The surface that this nanobody covered on its target, a DUF3850 domain-containing protein from Paenibacillus, was built mostly of strands, with lysines and arginines alongside a patch of leucine and methionine. Every structure and binding outcome described here came from computation rather than experiment.

Target sequence: MKPKLHKLKLSPEYFRDVRSGLKTFEVRKNDRSYKLGDLLMLREYNPTTKEFTGEAVLRRVSYMLSDPVYVKEGYVILGLDSSRR

Starting nanobody: EVQLVESGGGLVQPGGSLRLSCAASGFTFSKYDLYWVRQAPGKGLEWVATIDYKLGQKYYVDSVKGRFTISRDNAKKSLYLQMNSLRAEDTAVYYCARDKEPDGEGLIGGPDMGYRGQGTLVTVSS

The two are predicted to dock like this:
Amino acid sequence: MKPKLHKLKLSPEYFRDVRSGLKTFEVRKNDRSYKLGDLLMLREYNPTTKEFTGEAVLRRVSYMLSDPVYVKEGYVILGLDSSRR
Amino acid sequence: EVQLVESGGGLVQPGGSLRLSCAASGFTFSKYDLYWVRQAPGKGLEWVATIDYKLGQKYYVDSVKGRFTISRDNAKKSLYLQMNSLRAEDTAVYYCARDKEPDGEGLIGGPDMGYRGQGTLVTVSS
């Protein structure tokens, strides 16, 4: 099974923390077919200027949590891992 | 109508090189990220490379880093993939692709991937 690549916007603050490895998860609307092993291209996007900076970071979905006891309905928490294999 | 037409595929020996081209029409080329994806015989689509429209930053799947170079020419509405040091596992049909939305979030290599061409076959065989 080939992993899919998801392109996602990420605010500059969160982008910095994901790039450095400090932020190891993403909270997203579960409006896509996320699967374990899929790749995320997290694109730095300034919501004030409404512009992409052109920087991005690549991560792999290593874990998924969507149990409504813990996660708001319609959302998923994605664990992030290095995309290297 | 959005059109993407790949060319440049062929039969090549391991260690050889090929340059793929993609001619685009029907959309504002300079406003879209562009991709190469590939499908090996009997396998699913695999993302290969992306080139960002804003800064021209380039991203590659690990298996091709250092061997493949994605590039674009906005004036000619063309996307390229220079493939060097080819290996048998690079054998696939190669597609150029565009996002469904210009600045949107998206899925590449899935059923709701945006537009792609008909593909060009690359065979790496001794």
């Amino acid at each position: 099974m080939k992993p899919k690549l998801h392109k996602l916007k990420l605010s500059p603050e969160y982008f910095r923390d994901v790039r450095s490895g400090l932020k190891t998860f993403e909270v997203r609307k579960n409006d896509r077919s996320y699967k374990l092993g899929d790749l995320l291209m997290l694109r730095e996007y300034n919501p004030t200027t409404k512009e992409f900076t052109g920087e991005a970071v690549l991560r792999r979905v290593s874990y998924m949590l969507s149990d409504p006891v813990y996660v708001k309905e319609g959302y998923v928490i994605l664990g992030l891992d290095s995309s290297r294999r | 109508e959005v059109q993407l037409v790949e060319s440049g595929g062929g039969l090549v020996q391991p260690g050889g090189s090929l340059r793929l081209s993609c001619a685009a029409s029907g959309f504002t080329f300079s406003k879209y990220d562009l991709y190469w994806v590939r499908q090996a015989p009997g396998k699913g689509l695999e993302w290969v490379a992306t080139i960002d429209y804003k800064l021209g930053q380039k991203y590659y799947v690990d298996s091709v880093k250092g061997r493949f170079t994605i590039s674009r020419d906005n004036a000619k509405k063309s996307l390229y993939l220079q493939m060097n040091s080819l290996r048998a596992e690079d054998t696939a049909v190669y597609y150029c692709a565009r996002d469904k939305e210009p600045d949107g979030e998206g899925l590449i290599g899935g059923p709701d991937m945006g537009y792609r061409g008909q593909g060009t076959l690359v065979t790496v065989s001794s």

Residues are numbered sequentially along each chain, not by an antibody scheme. Each variant was made from, and compared with, the parent, the best design so far.

D99G with E105G was predicted to bind far more loosely than the parent. In CDR3, D99 had formed a salt bridge with target K7, while E105 had paired with target R28 and R32 and lain against L8 and K9. No reliable pose emerged, plausibly because glycine offered these basic residues no opposite charge.

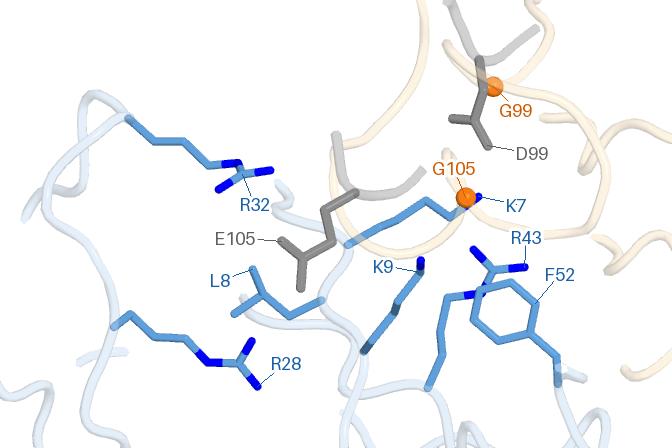
E105G and D99G overlaid on the parent's pose near target K7, R28 and R32, with old side chains gray, new ones orange and target residues blue. In every panel, a dashed line is a polar contact in that particular model; a bond that most other predictions lack is treated as absent in the text.

What Y59V, I108L and G110A did to predicted binding was weaken it. Y59 had rested on target M41 and A56, I108 had gripped target L5 through backbone and side chain, and G110 had grazed target K4. Reshaping the hydrophobic contacts may have spoiled their fit, but the variant could not be placed with confidence.

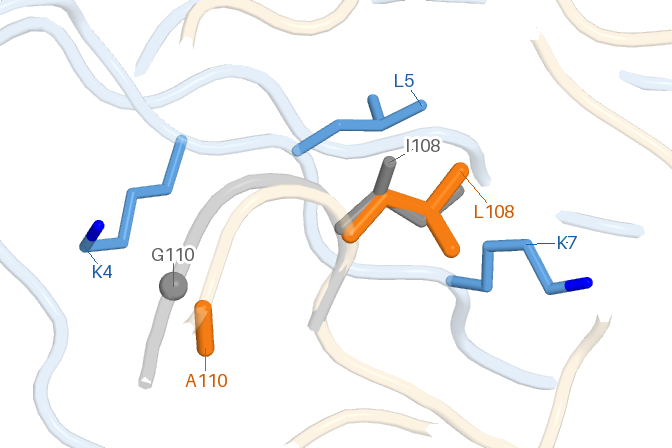
I108L and G110A beside target K4, L5 and K7.

Variant L55D with G110D showed a loss in computed affinity. L55 had leaned on target G54, and the new pose was uncertain. Extra negative charge apparently was not enough, even against a basic surface.

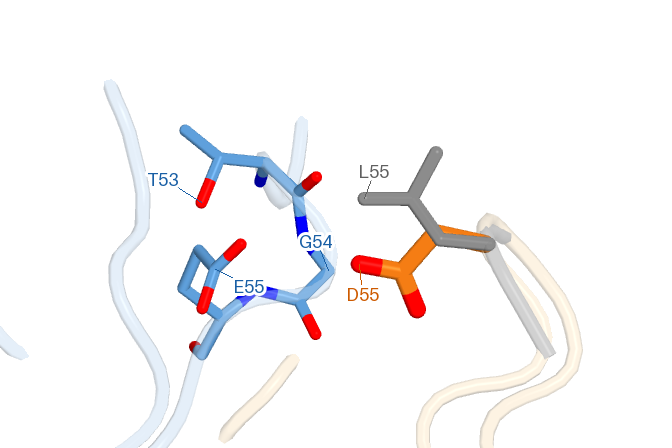
L55D overlaid on the parent's pose near target T53, G54 and E55.

Relative to the parent, G106S with L107T was predicted to bind far better, and it became the new parent. S106 kept the backbone hydrogen bond to target K7. T107 still lay against target K4 and H6 but added hydrogen bonds to H6 and R32, while binder D112 gained a salt bridge to that arginine. A small hydroxyl-bearing side chain probably suited this polar spot better than leucine, although neither edit was tested alone.

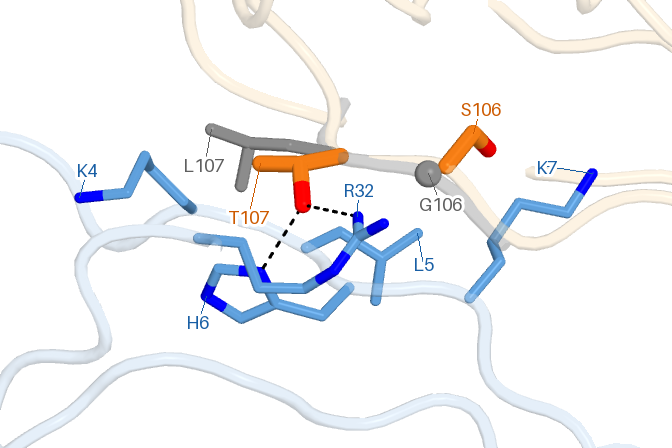
L107T and G106S with target K4, H6, K7 and R32.

After K54N, Q57H and G104A, the binder showed a predicted gain in affinity, and all three were carried forward. N54 gave up a salt bridge to target E51 but hydrogen-bonded to the target backbone at T53 as well as F52. H57 rested against target E55 instead of hydrogen-bonding to it, and A104 remained peripheral. Binder Y53 also settled onto target F52, so a closer CDR2 fit may have outweighed the lost bonds.

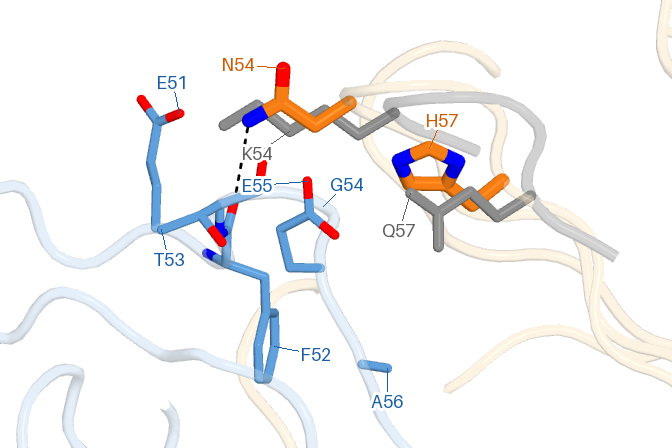
K54N and Q57H along target E51 to A56.

Modelled binding after S106F and D112L moved sharply downward. F106 kept the backbone bond and added packing against target K7, but L112 lost the salt bridge to target R32, and binder T107 let go of R32 too. The added packing seemingly could not repay those losses.

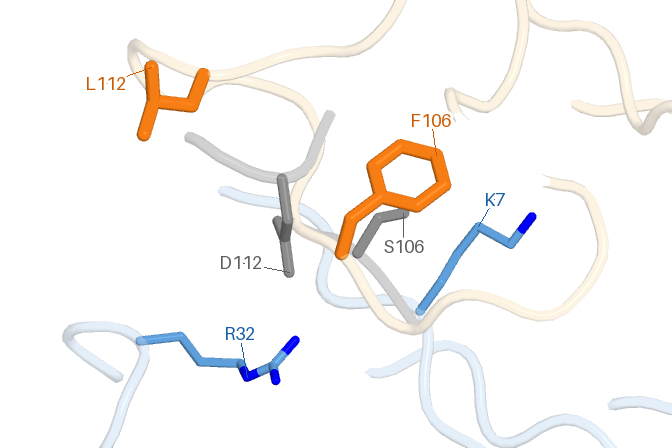
S106F and D112L with target K7 and R32.

Y59R with T107W was predicted to be far looser than the parent. Y59 had contacted target M41 and hydrogen-bonded to the backbone of A56, while T107 had bonded to target H6 and R32. Without a dependable pose, crowding by tryptophan and repulsion of arginine remained only possibilities.

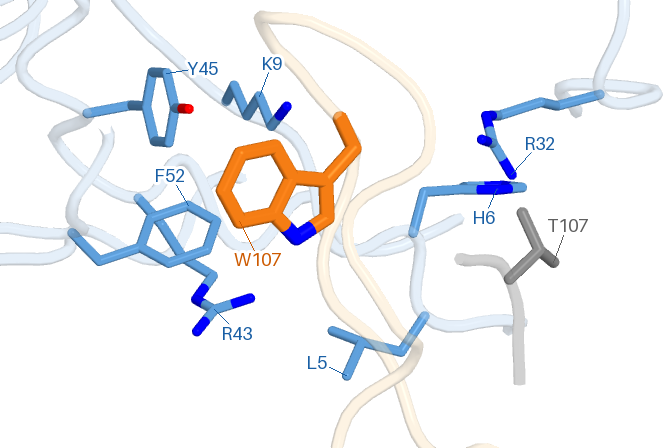
T107W overlaid on the parent's pose, with target H6, K9 and R32.

The effect of P102Y and T107D on computed binding was to weaken it greatly. P102 had only brushed target F52, whereas T107 had supplied both packing and hydrogen bonds. No convincing pose was found. Losing threonine may have mattered, as may losing proline's restraint on the loop.

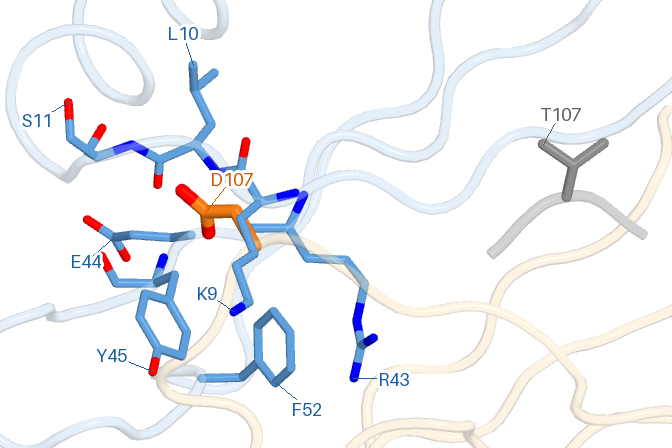
T107D overlaid on the parent's pose, with target K9, R43, Y45 and F52.

Variant D52S, D103W and S106Y showed a large loss in predicted affinity. S52 lost contact with target G54, and W103 kept a backbone bond to target K9 but left Y45. Y106 gained contacts with target K7, yet binder Y53 and N54 lost packing, suggesting that bulk in CDR3 might have unsettled CDR2.

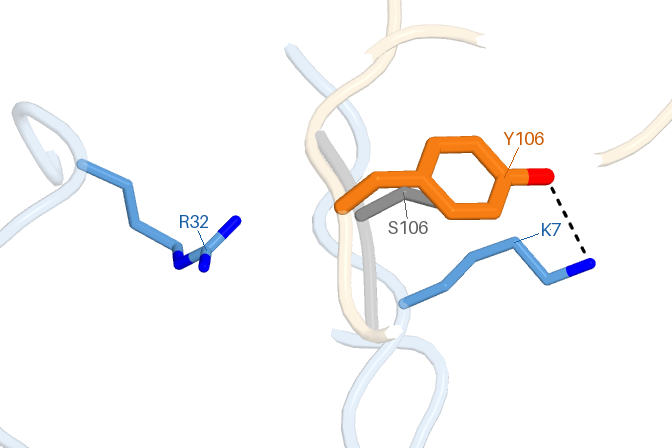
S106Y with target K7 and R32.

Compared with the parent, D33N with Y59F was expected to bind far worse. D33 had formed a salt bridge with target R43, and Y59 had hydrogen-bonded to the backbone of target A56. These edits largely preserved shape while removing a charge and a hydroxyl. Either could have mattered, and the pose was too uncertain to separate them.

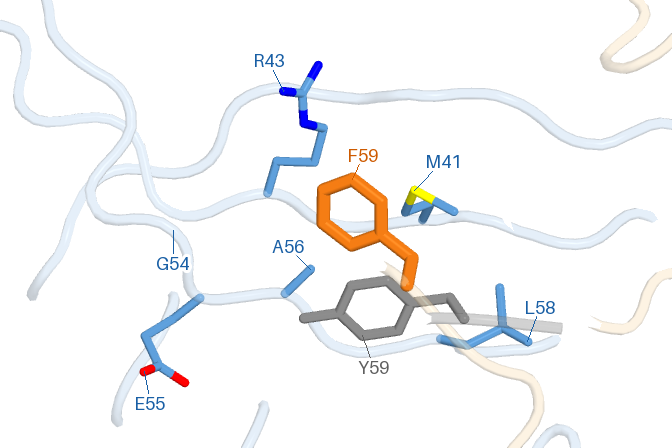
Y59F near target M41, A56 and L58.

After Y35F, D99R and A104T, the binder showed a steep drop in modelled affinity. Y35 and A104 had made only glancing contacts, but D99 had paired with target K7 and R43. Placing a positive charge beside them seemed the likeliest cause, though no trustworthy pose supported that reading.

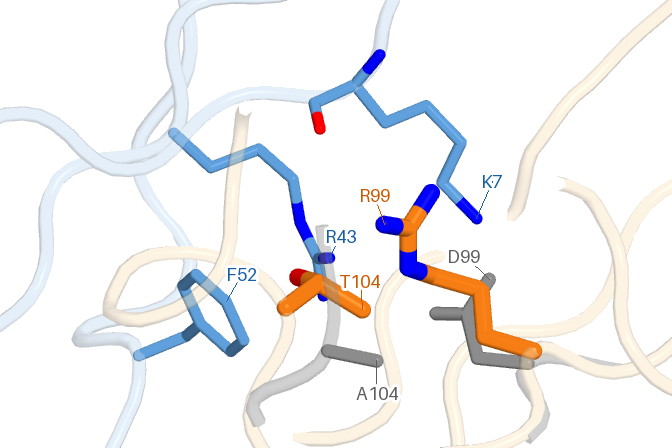
A104T and D99R overlaid on the parent's pose near target K7, R43 and F52.

Predicted binding after D52L and H57N moved upward, making this variant the parent. L52 lay against target R43 rather than G54, and N57 exchanged packing on target E55 for a hydrogen bond to the G54 backbone. Binder N54 gained a bond to target R43, and binder D33 regained an earlier salt bridge to target K7, although some contacts with target T53 disappeared. Leucine may have suited the arginine's long hydrocarbon stem, and asparagine the exposed backbone.

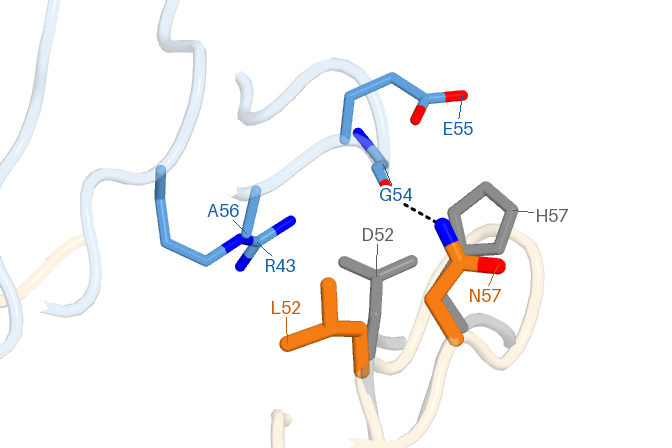
D52L and H57N with target R43, G54 and E55.

L55G, E105D and G109S were predicted to give far looser binding. G55 lost contact with target G54, and S109 scarcely reached target K4. D105 formed a salt bridge with target K9 in place of those to R28 and R32. The shorter acid may have been unable to span both arginines, but the missing leucine could also have been costly.

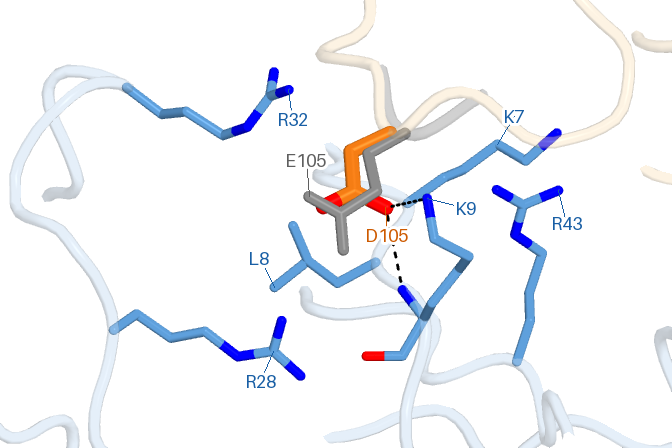
E105D among target K9, R28 and R32.

What S106R, T107K and D112E did to modelled binding was weaken it severely. R106 retained the backbone bond, but K107 lost the hydrogen bonds to target H6 and R32, and E112 lost its predecessor's salt bridge despite keeping the charge. The new positive charges probably suited this basic patch poorly.

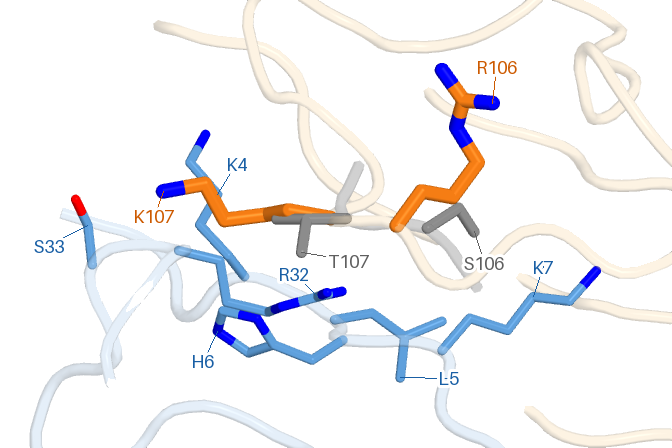
T107K and S106R with target H6, K7 and R32.

Variant T50S, D103K and E105D showed essentially no change in computed affinity and was not kept. S50 nearly lost touch with target M41, and D105 kept a salt bridge to target R28 but not R32. Meanwhile K103 paired with target E51, bonded to the K50 backbone and rested on F52, perhaps offsetting those losses.

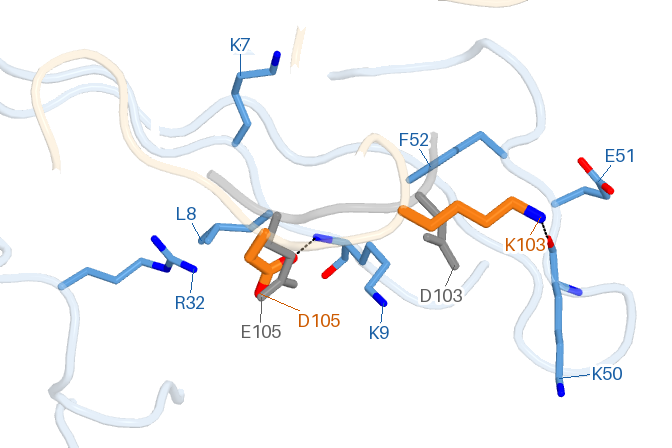
E105D and D103K with target K9, R32, K50, E51 and F52.

Relative to the parent, Y53L, A104V and S106T were predicted to bind worse. L53 lost tyrosine's contact with target F52, while V104 stayed marginal and T106 kept the backbone bond. Binder E105 also lost its salt bridge to target R32, so the cost may have been shared between the loops.

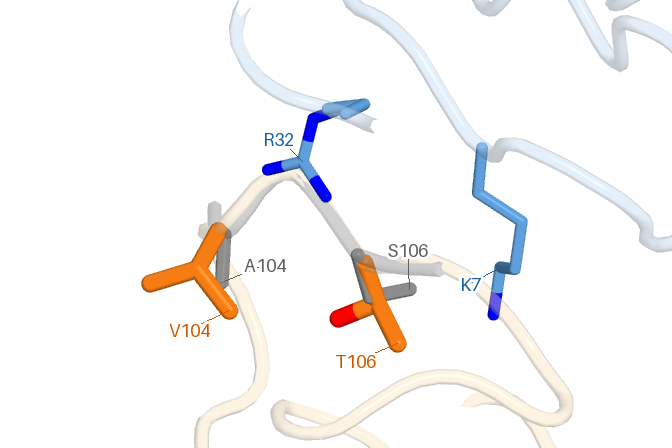
S106T and A104V with target K7 and R32.

The best design therefore carried D52L, K54N, Q57N, G104A, G106S and L107T. It had a confidently modelled interface and was predicted to bind far better than the start.

Final sequence: EVQLVESGGGLVQPGGSLRLSCAASGFTFSKYDLYWVRQAPGKGLEWVATILYNLGNKYYVDSVKGRFTISRDNAKKSLYLQMNSLRAEDTAVYYCARDKEPDAESTIGGPDMGYRGQGTLVTVSS

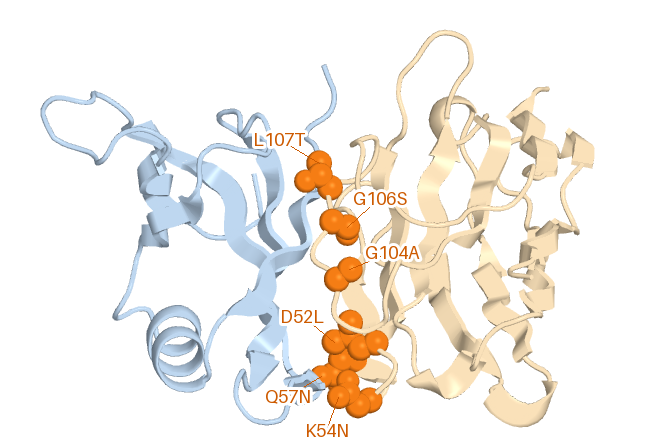
The final complex, with the target pale blue, the binder pale orange and side chains that differ from the start as orange spheres.

The predictions favored a CDR3 whose backbone paired with target K7 and L5 through binder S106 and I108, with threonine at 107 bonding to target H6 and R32. They favored precisely placed binder acids: D33 and D99 around target K7 and R43, and E105 and D112 around target R28 and R32. In CDR2, they favored L52, Y53, L55 and Y59 for packing, with asparagines at 54 and 57 bonding to the target backbone, while framework W47 covered the target's leucines.

Because every variant combined edits, the warnings are tentative. The predictions disfavored bulky or positive side chains at binder positions 106 and 107, replacing Y59, and giving up salt bridges to the target's basic residues without gaining contacts elsewhere.